Q: What surface does the binder cover on this target, the pre-rRNA-processing protein TSR2 homolog from Strongyloidea?

Target sequence: MASETVYPQEWKQVVDRVIVSWSGYQLGVDFSSGGPETLAKDEWFKEVVAEYIFTARGLKAEDLEDWLNNVLYTEFNLILEDDSVYPTAVFFLEALGYV

Starting nanobody sequence: QVQLVESGGGLVQAGGSLRLSCAASGFDPRFARFHWYRQAPGKEREWVAAIQGYVGSTHYADSVKGRFTISRDNAKNTVYLQMNSLKPEDTAVYYCNVEDYLPPDSDRNYWGQGTQVTVSS

The predicted pose of the binder on its target:
Amino acid sequence: MASETVYPQEWKQVVDRVIVSWSGYQLGVDFSSGGPETLAKDEWFKEVVAEYIFTARGLKAEDLEDWLNNVLYTEFNLILEDDSVYPTAVFFLEALGYV
Amino acid sequence: QVQLVESGGGLVQAGGSLRLSCAASGFDPRFARFHWYRQAPGKEREWVAAIQGYVGSTHYADSVKGRFTISRDNAKNTVYLQMNSLKPEDTAVYYCNVEDYLPPDSDRNYWGQGTQVTVSS
């Protein structure tokens, strides 16, 4: 899996830190919102986020917000109502620019 | 290009079993979610089961829970639906569906052509 990634390790580290700092998301993980395999899905979420953002062309914050909401709902049964998804999407895209 | 091909449908008596297959290609299964849906004549398409492509977590509609089992073989990129204790109410066209989290375009969902399952009493 790691040998197939197209992104640098520094990008993965940024993604991990942003997600770990994302309080609304982390609360969902703490309450096992993704079911019995929530922790495995958390590791998967970091991988799919890193891959998608790095490889997508012309990705805008609104598009990333929609994508994040879809993954959170489908896999974690989680709808964040704290207005954090859009700012987090903006932060990911800004952080990508420094990698 | 994503391709999904279902097989294994047929005619079976009530109480019998069938195993459906969905041969998949054209996407990274680690970043996908697989579903089976079914559609009986005159009814809306209904969701049956799902499996997460990386973690392998499974989910089922109440109407099939305990009778149907979804599984996958990563080496063959194939998803299965084992259907046991079949009832006439299970008669439908069964569709494989993939939700692709890394779409090259805006399309996130891909559908197979379906396979007919007919359960006689």

A: It covers a mostly helical surface, where the target's Trp44, Val48, Tyr52, Trp67 and Val71 lie among charged residues such as Lys41, Glu47, Glu51 and Glu75. All structures and outcomes here are computed predictions, with no experimental check behind them. Numbering runs sequentially along each chain and follows no antibody scheme.

Q: Each trial builds on the best design so far, the baseline. What does R108Y in CDR3 do?

A: It ranks about the same, so the starting design remains the baseline. The binder's Arg108 rests against the target's Trp67, and tyrosine does likewise. Either a flat guanidinium group or an aromatic ring can cover a tryptophan, which may explain the tie.

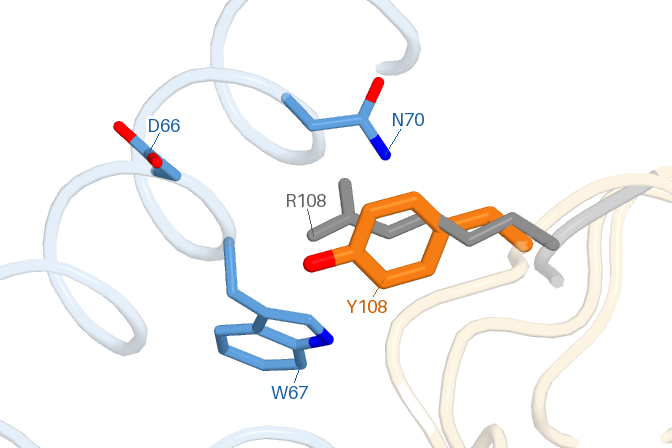
R108Y is shown with the old side chain in gray, the new one in orange, and the target's Asp66, Trp67 and Asn70 in blue. In every panel, a dashed line is a polar contact in that particular model; the text follows the consensus of the predictions, so the two can differ.

Q: What about Y101F, also in CDR3?

A: The calculation strongly disfavors it. The binder's Tyr101 nestles against the target's Trp44, Val71 and Glu75, with a hydrogen bond to Glu75 and a backbone hydrogen bond to Trp67. With phenylalanine, the binder has no reliable placement. Only the hydroxyl is removed, so its bond to the carboxylate is probably important.

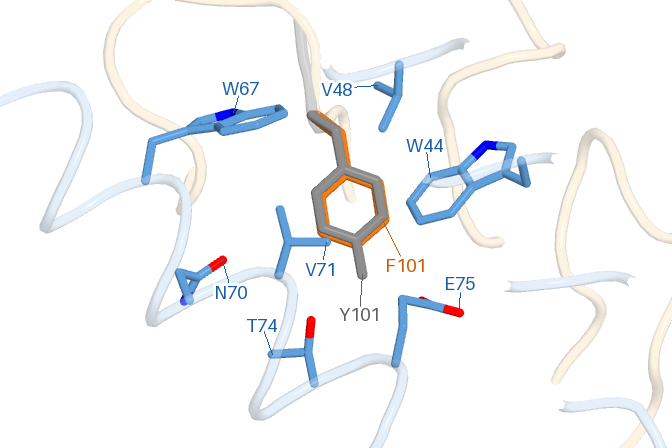
Y101F is shown with target residues including Trp44, Trp67, Val71 and Glu75.

Q: How does R30L in CDR1 fare?

A: It is predicted to impair binding and is dropped. The binder's Arg30 forms a salt bridge with Glu4 in a target loop and a backbone hydrogen bond to the target's Trp44. Leucine keeps the backbone bond but has no charge to pair, the likely source of the loss.

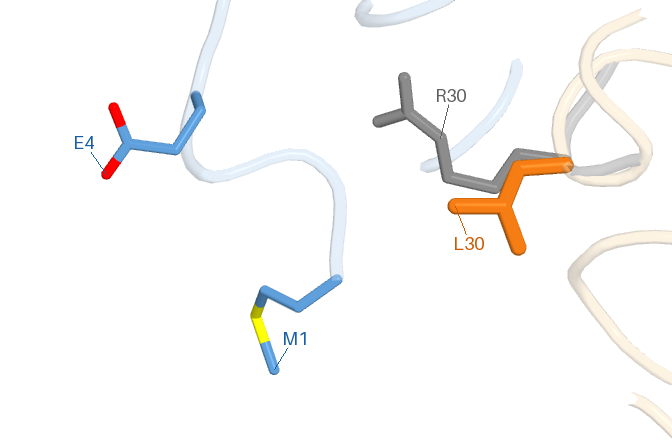
R30L appears beside the target's Met1 and Glu4.

Q: And R30H together with S57L in CDR2?

A: The pair ranks far lower. In the baseline, the binder's Arg30 pairs with the target's Glu4 and its Ser57 touches the target's Glu37. The variant's position is too uncertain to describe new contacts, and the blame cannot be divided between the mutations.

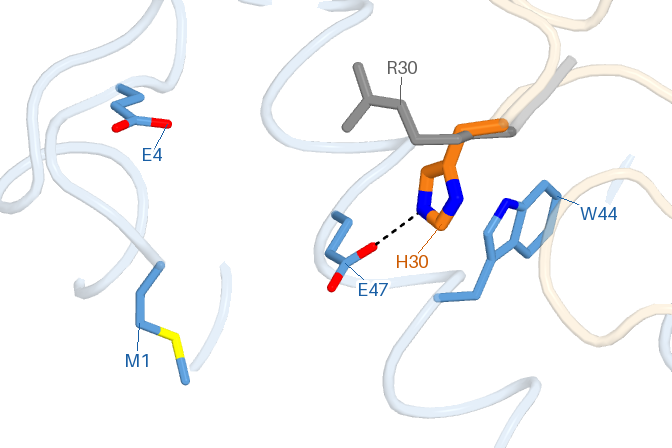
R30H is shown with the target's Met1, Glu4, Trp44 and Glu47.

Q: What happens with F31R in CDR1?

A: The modelled interaction gets weaker, so the binder keeps Phe31. Its ring lies across the target's Glu47, Val48 and Glu51. Arginine still touches the latter two and adds a salt bridge to Glu51, but loses Glu47. Glutamates have nonpolar stems, and covering these may be worth more here than pairing with a charged tip.

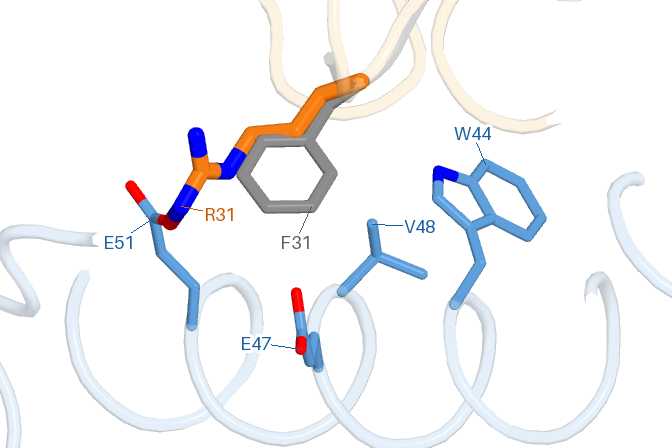
F31R is drawn among the target's Trp44, Glu47, Val48 and Glu51.

Q: How does Y101R compare with the baseline?

A: It ranks far lower. The tyrosine's contacts with the target's Trp44, Val71 and Glu75 give way to an uncertain arrangement. Arginine could in principle pair with a glutamate, but its flexible chain seems a poor substitute for a rigid ring tipped with a hydroxyl.

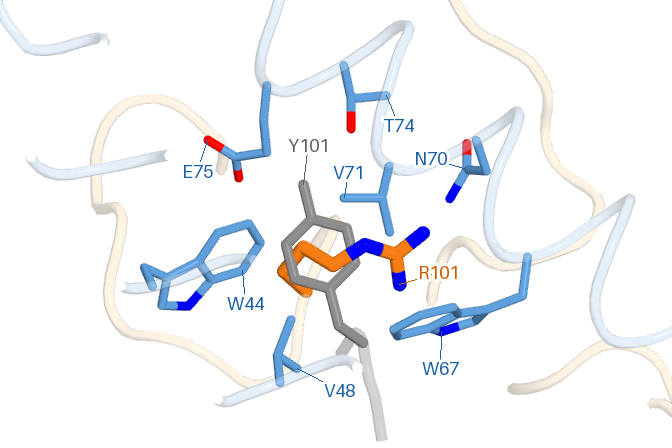
Y101R appears with target residues including Trp44, Val71 and Glu75.

Q: What does R33N do in CDR1?

A: It is predicted to impair binding severely. The binder's Arg33 lies against the target's Glu75 and forms a salt bridge with it, despite the nearby positive charge of the target's Lys41. Asparagine yields no dependable complex, plausibly because it lacks both the reach and the charge for that bridge.

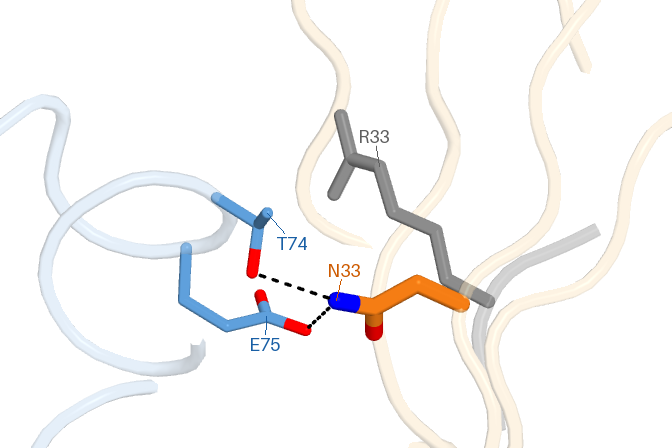
R33N is shown beside the target's Thr74 and Glu75.

Q: What comes of L102I in CDR3?

A: The ranking hardly moves, and the binder keeps Leu102. Leucine touches the target's Glu51 and Tyr52, and isoleucine adds Val48. Meanwhile, the binder's Arg108 leaves the target's Trp67, and its Asp28 comes near the target's similarly charged Glu51. These changes may cancel out.

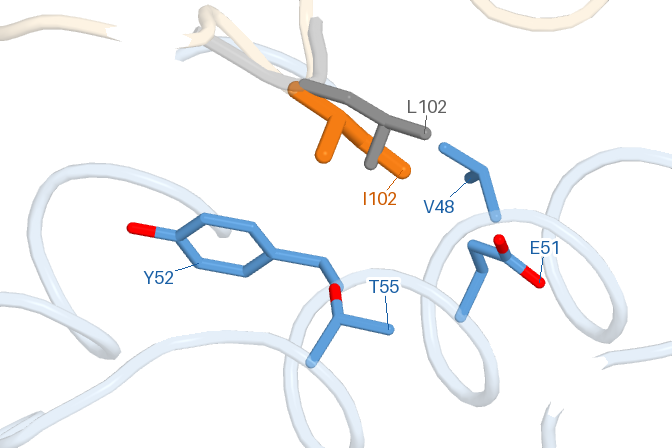
L102I is drawn with the target's Val48, Glu51, Tyr52 and Thr55.

Q: And Y101D?

A: It is heavily disfavored by the calculation, with no trustworthy binding geometry. Aspartate is probably too small to replace the ring against the target's Trp44 and Val71, and it would bring a negative charge toward Glu75, where tyrosine offers a hydrogen bond.

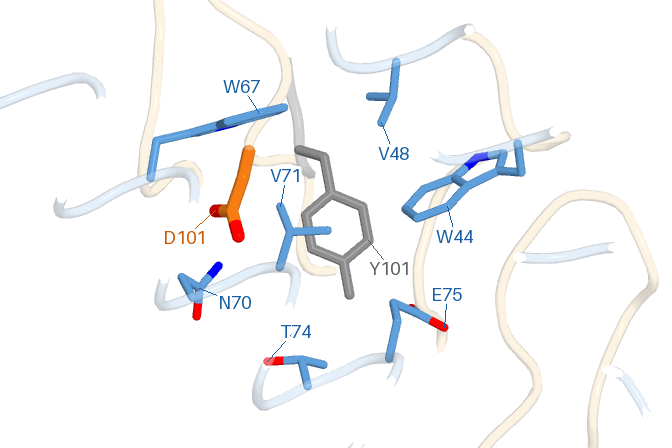
Y101D is overlaid on the earlier design's pose, with target residues including Trp44, Val71 and Glu75.

Q: What is the result of S57D in CDR2?

A: It is predicted to improve binding and becomes the baseline. Like serine, the binder's Asp57 touches the target's Glu37, but it also forms a salt bridge with the target's Lys41. That pairing apparently outweighs being near the target's Glu75. Even a largely acidic surface can offer a partner for an acid.

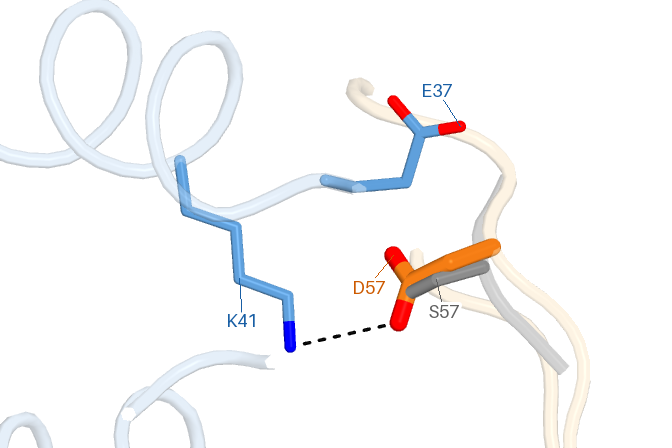
S57D appears with the target's Glu37 and Lys41.

Q: With Asp57 in the binder, what does P104S in CDR3 do?

A: It ranks higher and is carried forward. Neither proline nor serine makes lasting contact with the target here. Elsewhere, the binder's Arg33 gains close contact with the target's Thr74 and Glu75, and its Pro103 meets the target's Tyr52. Removing proline's backbone constraint may let the loop settle differently, an indirect effect.

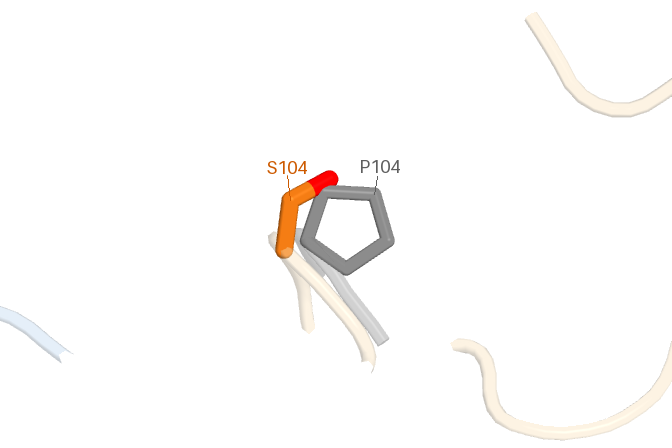
P104S is shown with no target residue close enough to draw.

Q: How about Y101Q with R108H?

A: The modelled interaction gets much weaker, and both are discarded. The binder's Gln101 keeps the hydrogen bonds to the target's Trp67 and Glu75 and still touches Trp44, but no longer fits against Val71 or Glu75. Its His108 loses arginine's contact with the target's Trp67, and its Phe31 and Arg33 lose contacts too. Hydrogen bonding alone may be insufficient at position 101, though this trial does not separate the mutations.

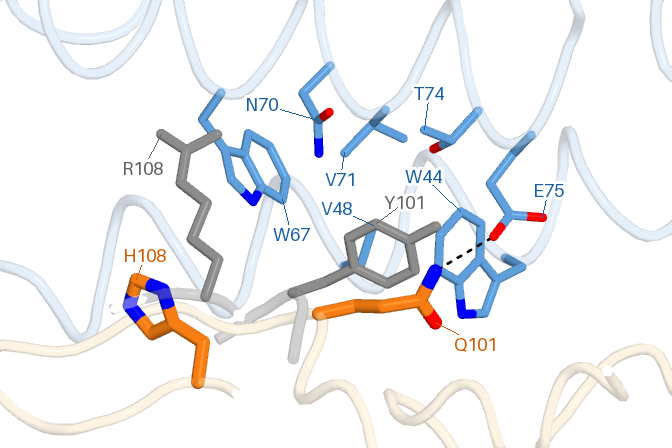
Y101Q and R108H are drawn with target residues including Trp44, Trp67, Val71 and Glu75.

Q: Where does R33E rank?

A: Far lower, and the binder cannot be placed with confidence. Its Arg33 leans on the target's Thr74 and bridges to Glu75, and glutamate would turn that attraction into repulsion. Together with R33N, this points to a need for a long, positive side chain.

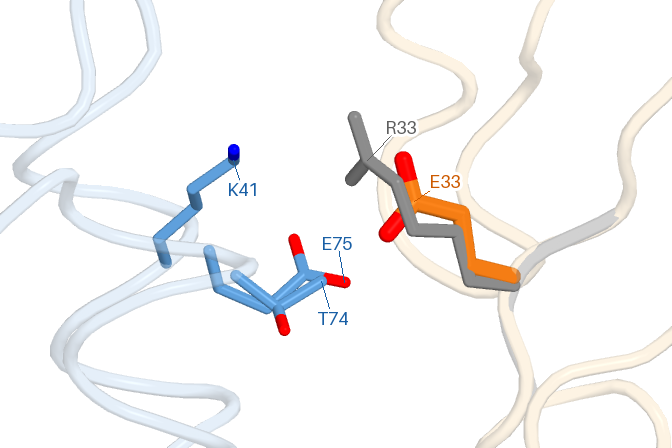
R33E is overlaid on the earlier design's pose beside the target's Lys41, Thr74 and Glu75.

Q: What about Q52N in CDR2 combined with P103S in CDR3?

A: The calculation favors the pair, and both join the baseline. The binder's Gln52 rests against the target's Trp44 and Glu75, whereas the shorter Asn52 hydrogen-bonds to Glu75. The binder's Ser103 only grazes the target's Tyr52, where proline sat closely, but its Arg108 gains a hydrogen bond to that tyrosine. Its Phe31 loses a contact with the target's Trp44. The new hydrogen bonds may explain the gain, but neither mutation can be credited alone.

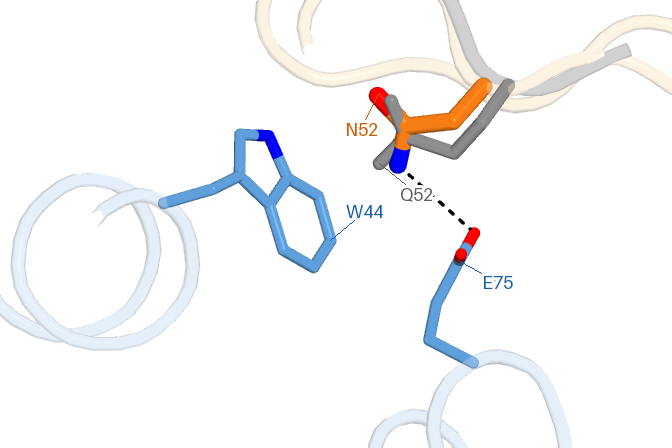
Q52N is shown with the target's Trp44 and Glu75.

Q: What follows from F31Y plus N52Y?

A: They are predicted to impair binding greatly, leaving no credible placement. In the baseline, the binder's Phe31 covers the target's Glu47, Val48 and Glu51, and its Asn52 bonds to the target's Glu75. An added hydroxyl at 31 or a bulky ring at 52 could disturb that fit, but the cause is unresolved.

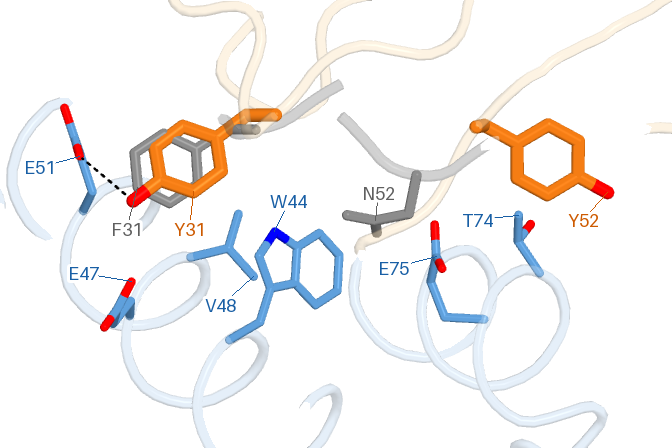
F31Y and N52Y appear with target residues including Trp44, Glu47, Glu51 and Glu75.

Q: How does V55I in CDR2 turn out?

A: Predicted binding is essentially unchanged, so the binder retains Val55. Both side chains touch the target's Glu37, Ala40, Lys41 and Trp44. The binder's Arg33 is no longer close to the target's Lys41, but neither that nor the extra carbon brings an evident benefit.

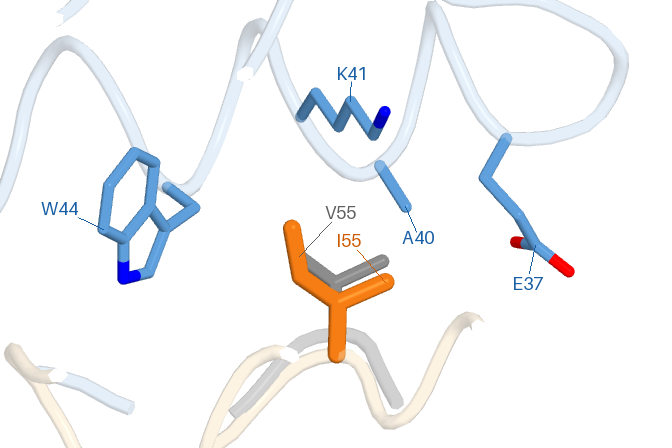
V55I is drawn among the target's Glu37, Ala40, Lys41 and Trp44.

Q: And D57Y?

A: It ranks far below the baseline. Tyrosine lies against the target's Pro36 and Glu37, giving up aspartate's salt bridge to Lys41. The binder's Val55 also loses the target's Glu37 and Lys41, and its Arg33 sits less snugly on the target's Glu75. The small acid may help hold this part of CDR2 in place.

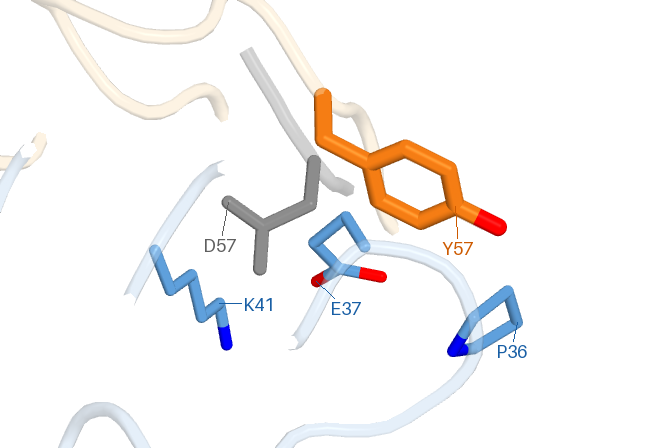
D57Y is shown beside the target's Pro36, Glu37 and Lys41.

Q: What do E99Q and L102F do together in CDR3?

A: They weaken the modelled interaction and are not kept. The binder's Gln99 preserves glutamate's hydrogen bond to the target's Asn70, and its Phe102 adds the target's Val48 to leucine's contacts. However, the binder's Phe31 loses the target's Glu47, and its Arg108 comes off the target's Trp67. The larger ring may displace its neighbors, though the lost charge at 99 could also matter.

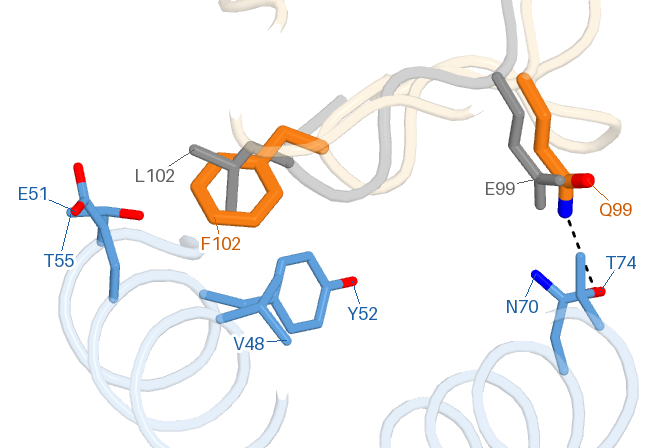
E99Q and L102F appear with target residues including Val48, Glu51, Tyr52 and Asn70.

Q: What is the effect of L102M?

A: The calculation has no clear preference, so leucine stays. Methionine keeps the contacts with the target's Glu51 and Tyr52 and reaches Val48. As with isoleucine, touching that valine does not lift the ranking.

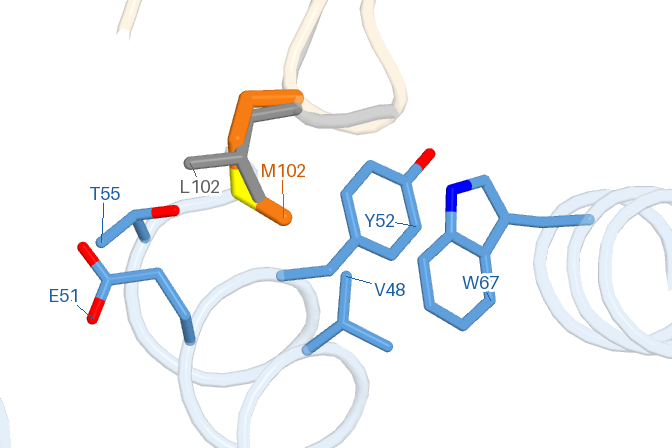
L102M is drawn with the target's Val48, Glu51, Tyr52, Thr55 and Trp67.

Q: Which design is best overall?

A: The one carrying Q52N, S57D, P103S and P104S. It ranks far higher than the start, and its interface is predicted with confidence.

Final sequence: QVQLVESGGGLVQAGGSLRLSCAASGFDPRFARFHWYRQAPGKEREWVAAINGYVGDTHYADSVKGRFTISRDNAKNTVYLQMNSLKPEDTAVYYCNVEDYLSSDSDRNYWGQGTQVTVSS

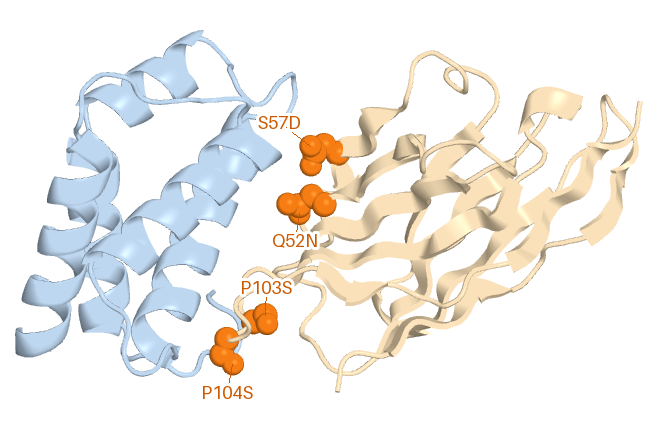
The whole final complex is shown with the target in pale blue, the binder in pale orange, and side chains that differ from the start as orange spheres.

Q: What does this target want from a binder?

A: The predictions favor a binder that surrounds the target's Glu75 with partners: Tyr101, offering both ring and hydroxyl, and Arg33, offering a salt bridge. The binder's Asn52 adds a hydrogen bond there, though it is favored only as part of a pair with Ser103. For the target's Lys41, they favor aspartate at binder position 57.

Around these polar contacts, they favor the binder's Phe31 across the target's Glu47, Val48 and Glu51, and accept medium-sized nonpolar side chains at binder positions 55 and 102. Serine is preferred to proline at 104, probably through loop shape. The binder's Arg108 serves the target's Tyr52 and Trp67. Its Arg30 outranks leucine, although the bridge to the target's Glu4 is absent from the final model.

The changes to avoid, by these predictions, are replacing the binder's Tyr101, removing or reversing the charge at 33, and putting tyrosine at 57 or arginine at 31. An added contact deserves caution whenever it costs existing ones.